User: A lone tyrosine stands among the hydrophobic and charged residues of a site on the ribonuclease VapC from Acidobacteriota. What would help a 68-residue minibinder fit there?

Target: MSESTLLDSNILIDYLRGRSEAVEFVEGLKTVPRISAVTVAELYAGVRDGREREVLDRLVASFEIVDVDEVIAVMGGLLKRQFARSHGIGIADAIIAATARVAGSKLATLNTKHFPMFPDIEAPYERA

Starting binder: MKLSYKELIKEAKKLAKEYIKEKKKDGKPDEDEAIKLLFELLGELDPDEEWLVKAIVSQVFFQDELNN

In silico complex, binder last:
Amino acid sequence: MSESTLLDSNILIDYLRGRSEAVEFVEGLKTVPRISAVTVAELYAGVRDGREREVLDRLVASFEIVDVDEVIAVMGGLLKRQFARSHGIGIADAIIAATARVAGSKLATLNTKHFPMFPDIEAPYERA
Amino acid sequence: MKLSYKELIKEAKKLAKEYIKEKKKDGKPDEDEAIKLLFELLGELDPDEEWLVKAIVSQVFFQDELNN
């Protein structure tokens, strides 16, 4: 069984816009990709009403959403506590990291510096 | 079943674009209708392949809508 992938918002935006690197990456996944409920919130915080909102609704509906339950929330808080002073990570990134660990998913992000708890993390493509 | 993932992606993109082109001649493309049609044409799909086909159709529709 291939490991599942947890997608970050920047890859989702690139995918929506049809950037070939993001499209090829997402299409190459062997399982339905996942997104954190926090990532969903981030996307909707930036969306404009009308056509952009309609497109976002369809995009979000196509993924498996991982909720932030107590286990993920506790782990996210502890990760933020561990790395906030050294790396300045925010609670959203910490919860996303916790989501990846609890769900057993590989985190895919272009913002690798935001995830020091994954020291070998590499962006799946360059320049989006 | 029988299409590889690579073949499935290629065929799904082709069929989705053809559907949109034909539907625009006398109506409006419908994403749900396109998905149902592609499921019929592509045959036996497991759940991950079904998600991939849906994602491809949605992506093709997104690009078509952005181009007007």
């Amino acid at each position: 069984m291939s490991e599942s992938t947890l997608l970050d918002s920047n890859i989702l935006i690139d995918y929506l816009r049809g950037r070939s690197e993001a499209v090829e990456f997402v299409e190459g996944l062997k399982t339905v990709p996942r997104i954190s409920a926090v990532t969903v919130a981030e996307l909707y915080a930036g969306v404009r009403d009308g056509r952009e909102r309609e497109v976002l609704d369809r995009l979000v509906a196509s993924f498996e959403i991982v909720d932030v339950d107590e286990v993920i929330a506790v782990m996210g808080g502890l990760l933020k506590r561990q790395f906030a002073r050294s790396h300045g990570i925010g609670i959203a990134d910490a919860i996303i990291a916790a989501t990846a660990r609890v769900a057993g998913s590989k985190l895919a992000t272009l913002n690798t510096k935001h995830f020091p708890m994954f020291p070998d993390i590499e962006a799946p493509y360059e320049r989006a | 079943m029988k299409l590889s993932y690579k073949e499935l992606i290629k065929e799904a993109k082709k069929l989705a674009k053809e559907y949109i082109k034909e539907k625009k001649k006398d109506g409006k493309p419908d994403e749900d209708e396109a998905i149902k049609l592609l499921f019929e044409l592509l045959g036996e799909l497991d759940p991950d392949e079904e998600w991939l086909v849906k994602a491809i159709v949605s992506q093709v529709f997104f690009q078509d809508e952005l181009n007007n």

Reply: The structures and outcomes here come from a structural model, so they are plausible but untested predictions. Each variant is compared with the parent sequence, the best binder so far. At the outset, the model cannot place the binder with confidence.

User: What does Lys28→Glu do in the binder's loop?

Reply: It leaves predicted binding about the same. Reversing the charge yields no reliable placement, so the parent sequence stays.

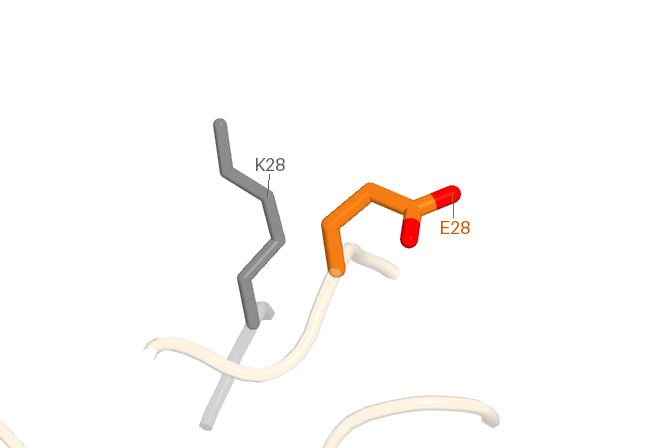
Lys28→Glu has no target residue near enough to draw; close-ups show old side chains in gray, new ones in orange and target residues in blue. Throughout, dashed lines are the polar contacts of just the one model drawn; some don't hold up in repeat predictions, and the text doesn't count them.

User: And Leu52→Lys, in helix 3?

Reply: This variant is about as likely to bind, by the model. Its position on the target remains uncertain, and the mutation is dropped.

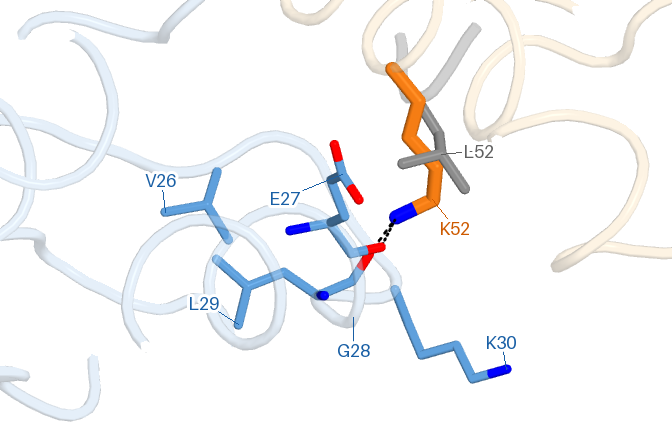
Leu52→Lys beside target residues Val26 to Lys30.

User: What about Glu31→Ile in helix 2?

Reply: That is predicted to improve binding greatly. The previously unplaced binder now docks, with Ile31 against the target's Val55 and Arg58. A nonpolar side chain probably suits the valine and the arginine's hydrocarbon stem better than a carboxylate does. This becomes the parent sequence.

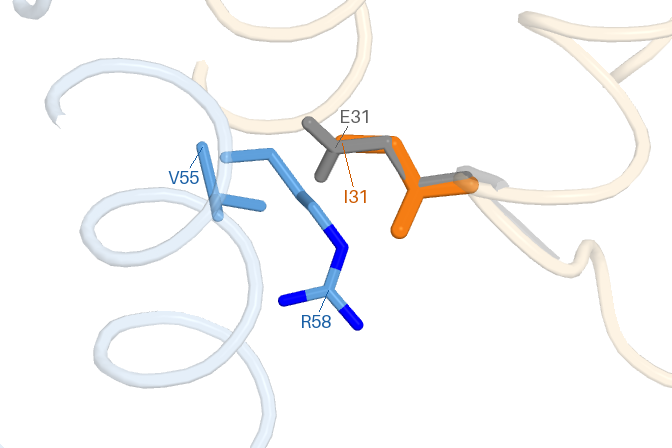
Glu31→Ile with target Val55 and Arg58, the old binder laid onto the new pose.

User: How does Trp51→Gln in helix 3 fare?

Reply: The variant is far less likely to bind, by the model. Trp51 nestles among the target's Val26, Leu29, Thr31, Val32, Pro33 and Phe63, whereas with glutamine no dependable pose remains. A smaller, polar side chain presumably cannot fill this largely hydrophobic patch. Tryptophan stays.

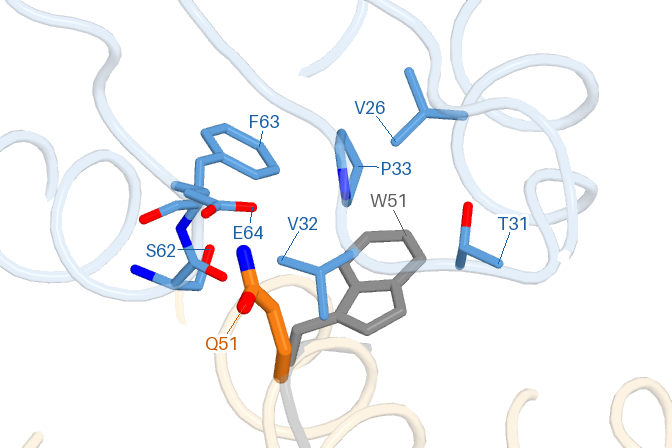
Trp51→Gln laid onto the earlier pose, near target Val26, Val32, Pro33 and Phe63.

User: And Gln63→Glu, further along that helix?

Reply: Predicted binding hardly changes. Gln63 hydrogen-bonds to the backbone of the target's Leu16 and Arg17, while glutamate, lacking a side-chain donor, only grazes Leu16 and Gly18. Those bonds seem dispensable, though a new one from binder Tyr5 to the target's Glu27 backbone may compensate. The parent sequence stands.

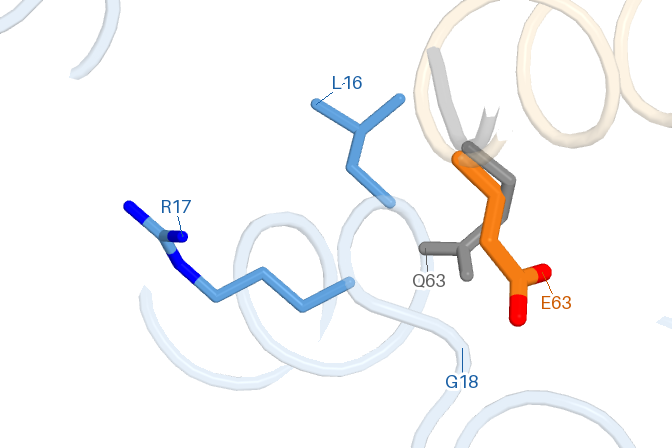
Gln63→Glu with target Leu16, Arg17 and Gly18.

User: What happens with Tyr5→His in helix 1?

Reply: The mutation is predicted to improve binding and is carried forward. Both rings rest on the target's Lys30, but the backbone hydrogen bond moves from its Leu29 to its Glu27. Binder Lys28 also loses contact with the like-charged target Arg51. Either the smaller ring's fit or the eased repulsion could explain the gain.

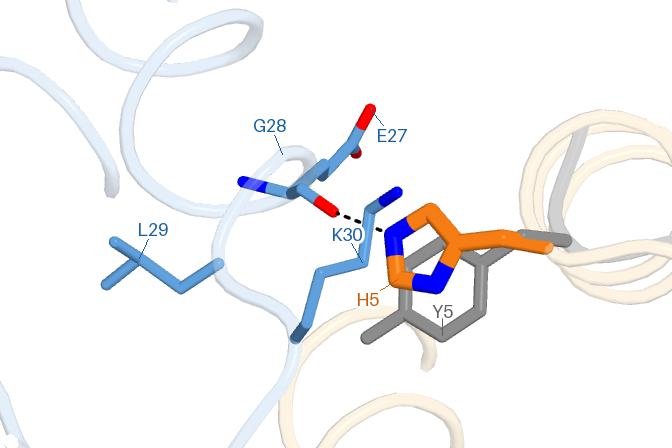
Tyr5→His beside target residues Glu27 to Lys30.

User: Suppose Asp32→Ile, Leu52→Arg, Phe62→Tyr and Leu66→Ile come together?

Reply: They are predicted to impair binding and are discarded. Ile32 forfeits the aspartate's salt bridge to target Arg58, and Ile66 loses a faint contact with target Arg17. Arg52 trades packing on target Glu27 for backbone hydrogen bonds there and at Leu29, while Tyr62 keeps the phenylalanine's partners. The lost salt bridge is a plausible cause, but it is not isolated.

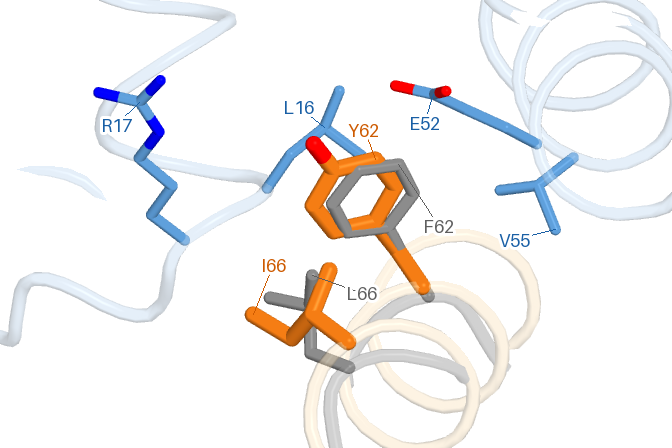
Phe62→Tyr and Leu66→Ile with target Leu16, Arg17, Glu52 and Val55.

User: And Lys54→His, Ile56→Phe, Phe61→Tyr and Leu66→Ile?

Reply: By the model, this variant is much less likely to bind. Phe56 only skims target Tyr15 and Glu27, where isoleucine sat firmly on Glu27. Tyr61 leans on target Arg51, and positions 54 and 66 keep their partners. Binder His5, Ile31 and Asp48 all lose packing, so added bulk may unsettle the interface. None is kept.

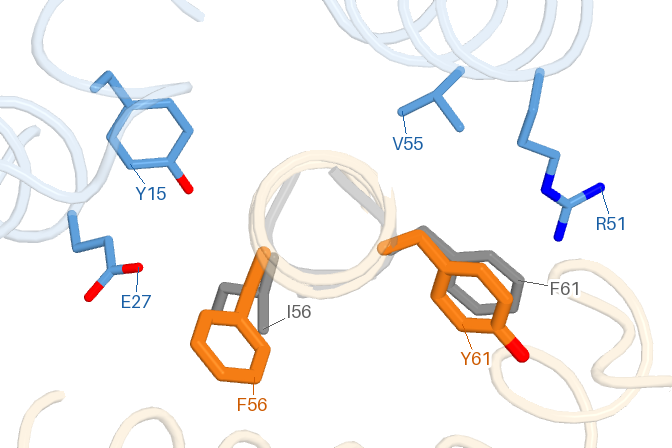
Ile56→Phe and Phe61→Tyr with target Tyr15, Glu27, Arg51 and Val55.

User: What of His5→Arg, Ile31→Glu, Asp48→Asn and Leu66→Glu?

Reply: The set is predicted to impair binding severely and is dropped. Arg5 puts a positive charge beside target Lys30, and Glu31 loses the isoleucine's contact with target Val55. Asn48 shifts its packing from target Thr31 to Lys30, while Glu66 has no stable partner. Repulsion and the reversal at position 31 may both contribute.

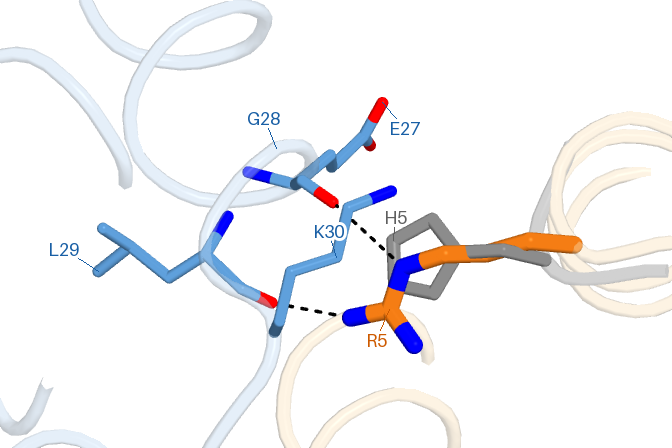
His5→Arg beside target residues Glu27 to Lys30.

User: How about Lys28→Glu, Lys54→Gln, Gln63→Ile and Glu65→Ile?

Reply: This variant is more likely to bind, by the model, and becomes the parent sequence. Gln54 still touches target Ser62 and adds a hydrogen bond to the Arg58 backbone. Ile63 exchanges backbone hydrogen bonds for packing on target Arg17, and Ile65 extends the glutamate's reach from target Arg51 to Val55. Position 28 has no steady partner either way. Broader nonpolar contact may help, but no single mutation can take the credit.

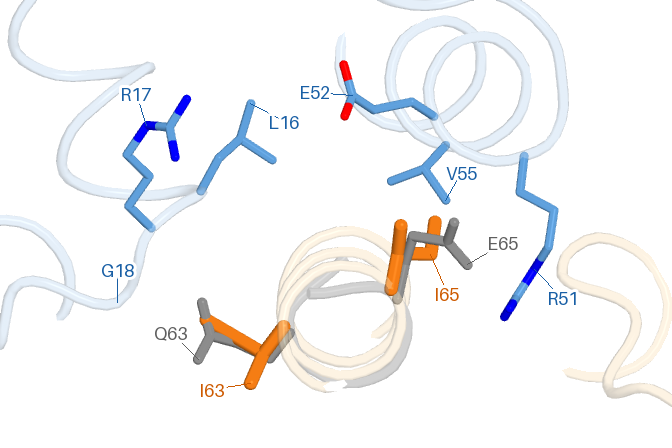
Gln63→Ile and Glu65→Ile with target Leu16, Arg17, Arg51 and Val55.

User: What follows from Lys13→His, Ile35→Trp, Pro47→Val and Ser58→Tyr?

Reply: Together they are predicted to impair binding, so the parent sequence stays. His13 replaces a salt bridge to target Glu27 with a hydrogen bond and packing, and Trp35 loses the isoleucine's hold on target Arg58. Tyr58 touches that arginine but gives up the serine's bond to the target's Leu59 backbone. Val47, like proline, just brushes target Val32. Any of the losses could matter.

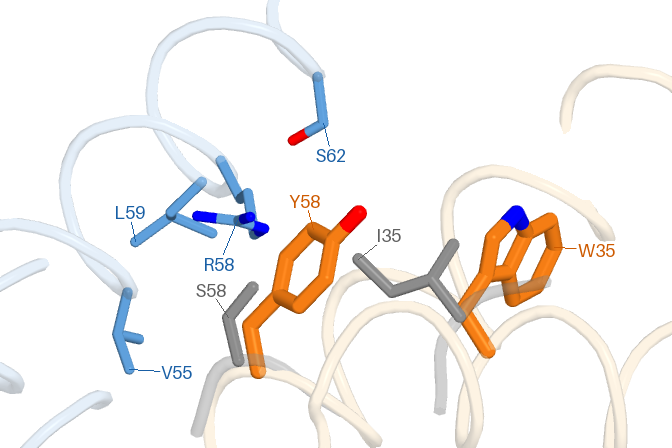
Ser58→Tyr and Ile35→Trp with target Val55, Arg58, Leu59 and Ser62.

User: And Phe62→Leu alone?

Reply: The model finds it less likely to bind. The helix 3 phenylalanine spans the target's Leu16, Glu52 and Val55, but leucine reaches only Leu16. Being hydrophobic seems insufficient without the ring's breadth, and Phe62 remains.

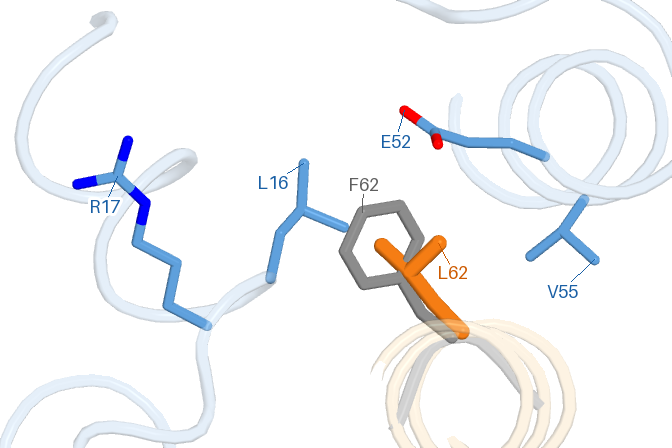
Phe62→Leu with target Leu16, Arg17, Glu52 and Val55.

User: What about His5→Asn, Lys13→Tyr, Ile31→Arg and Ala55→Ser?

Reply: This combination is far less likely to bind, by the model, and is set aside. It can no longer be placed reliably. The original residues contact the target's Glu27, Lys30, Val55, Arg58 and Tyr15, the last through Ala55. Arg31 might repel target Arg58, but without a pose the cause stays open.

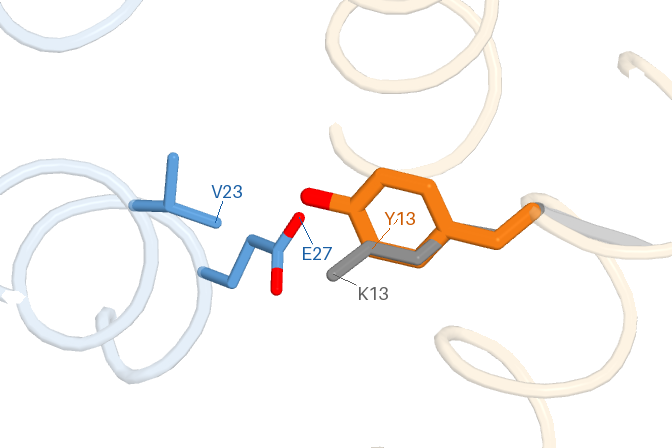
Lys13→Tyr laid onto the earlier pose, with target Val23 and Glu27.

User: And Asp32→Ser, Ser58→Val, Gln59→Asn and Phe61→Trp?

Reply: These are predicted to impair binding sharply, and none is retained. Ser32 reduces the salt bridge with target Arg58 to a hydrogen bond. Val58 gains packing but loses the bond to the target's Leu59 backbone, and the shorter Asn59 holds target Tyr15 but misses Leu16. Trp61 settles on target Val55. The added packing apparently fails to offset the losses.

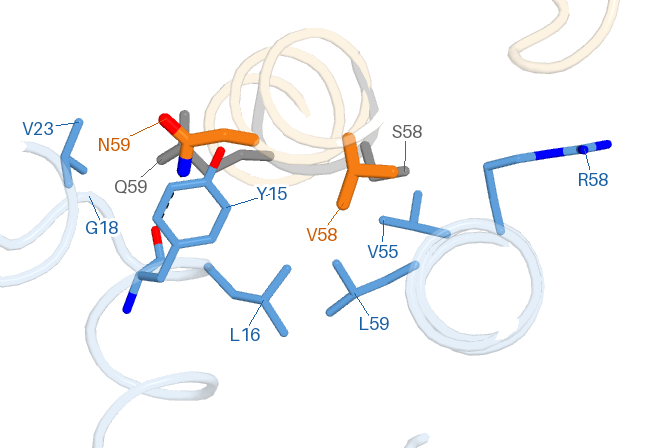
Gln59→Asn and Ser58→Val with target Tyr15, Leu16, Val55, Arg58 and Leu59.

User: What does Ile31→Pro do?

Reply: It makes little difference to predicted binding, and isoleucine stays. Proline keeps the contact with target Arg58 but loses Val55, which binder Phe61 now covers. Position 31 may therefore need a nonpolar residue more than isoleucine's exact shape.

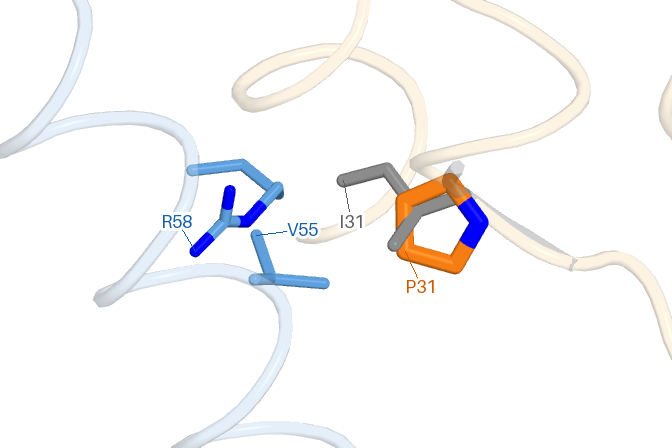
Ile31→Pro with target Val55 and Arg58.

User: And Leu66→Lys, at the end of helix 3?

Reply: By the model, it is about equally likely to bind. Packing on target Arg17 gives way to a salt bridge with target Glu52, seemingly an even trade. The parent sequence is unchanged.

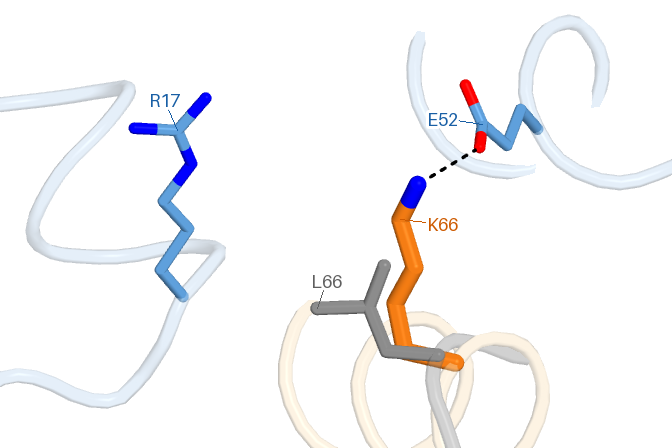
Leu66→Lys with target Arg17 and Glu52.

User: Which design is best overall, and what does this target want?

Reply: The best carries Tyr5→His, Lys28→Glu, Glu31→Ile, Lys54→Gln, Gln63→Ile and Glu65→Ile. By the model, it is far more likely to bind than the starting binder and has a confidently placed interface.

Final binder: MKLSHKELIKEAKKLAKEYIKEKKKDGEPDIDEAIKLLFELLGELDPDEEWLVQAIVSQVFFIDILNN

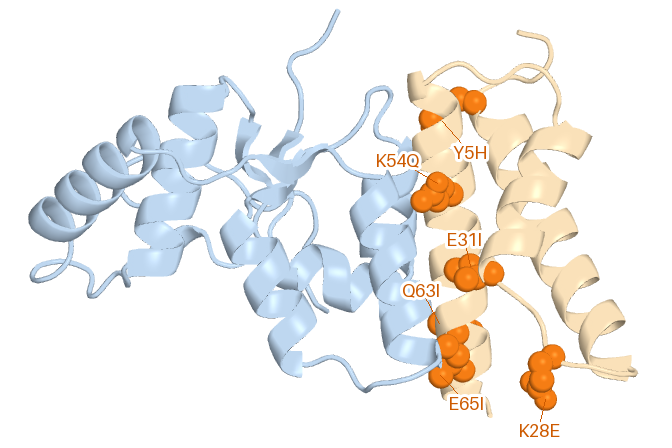
The final complex, with the target pale blue, the binder pale orange and the side chains that differ from the start as orange spheres.

The predictions favor large aromatic residues on binder helix 3: Trp51 in the patch around target Val26, Pro33 and Phe63, and Phe62 across target Leu16 and Val55. They also favor a nonpolar residue at binder position 31 against target Arg58, and histidine over tyrosine at position 5.

Evidence from combined mutations is less certain. It supports salt bridges from binder Asp32 to target Arg58 and from binder Lys13 to target Glu27, backbone hydrogen bonds from binder Gln54, Ser58 and Gln59, and isoleucines at 63 and 65 along the target's arginines. Binder position 66 tolerates leucine or lysine.

The predictions argue against shrinking either aromatic anchor or putting a charge at position 31. More tentatively, they disfavor added bulk at binder positions 35 and 56 and a positive charge beside the target's Lys30.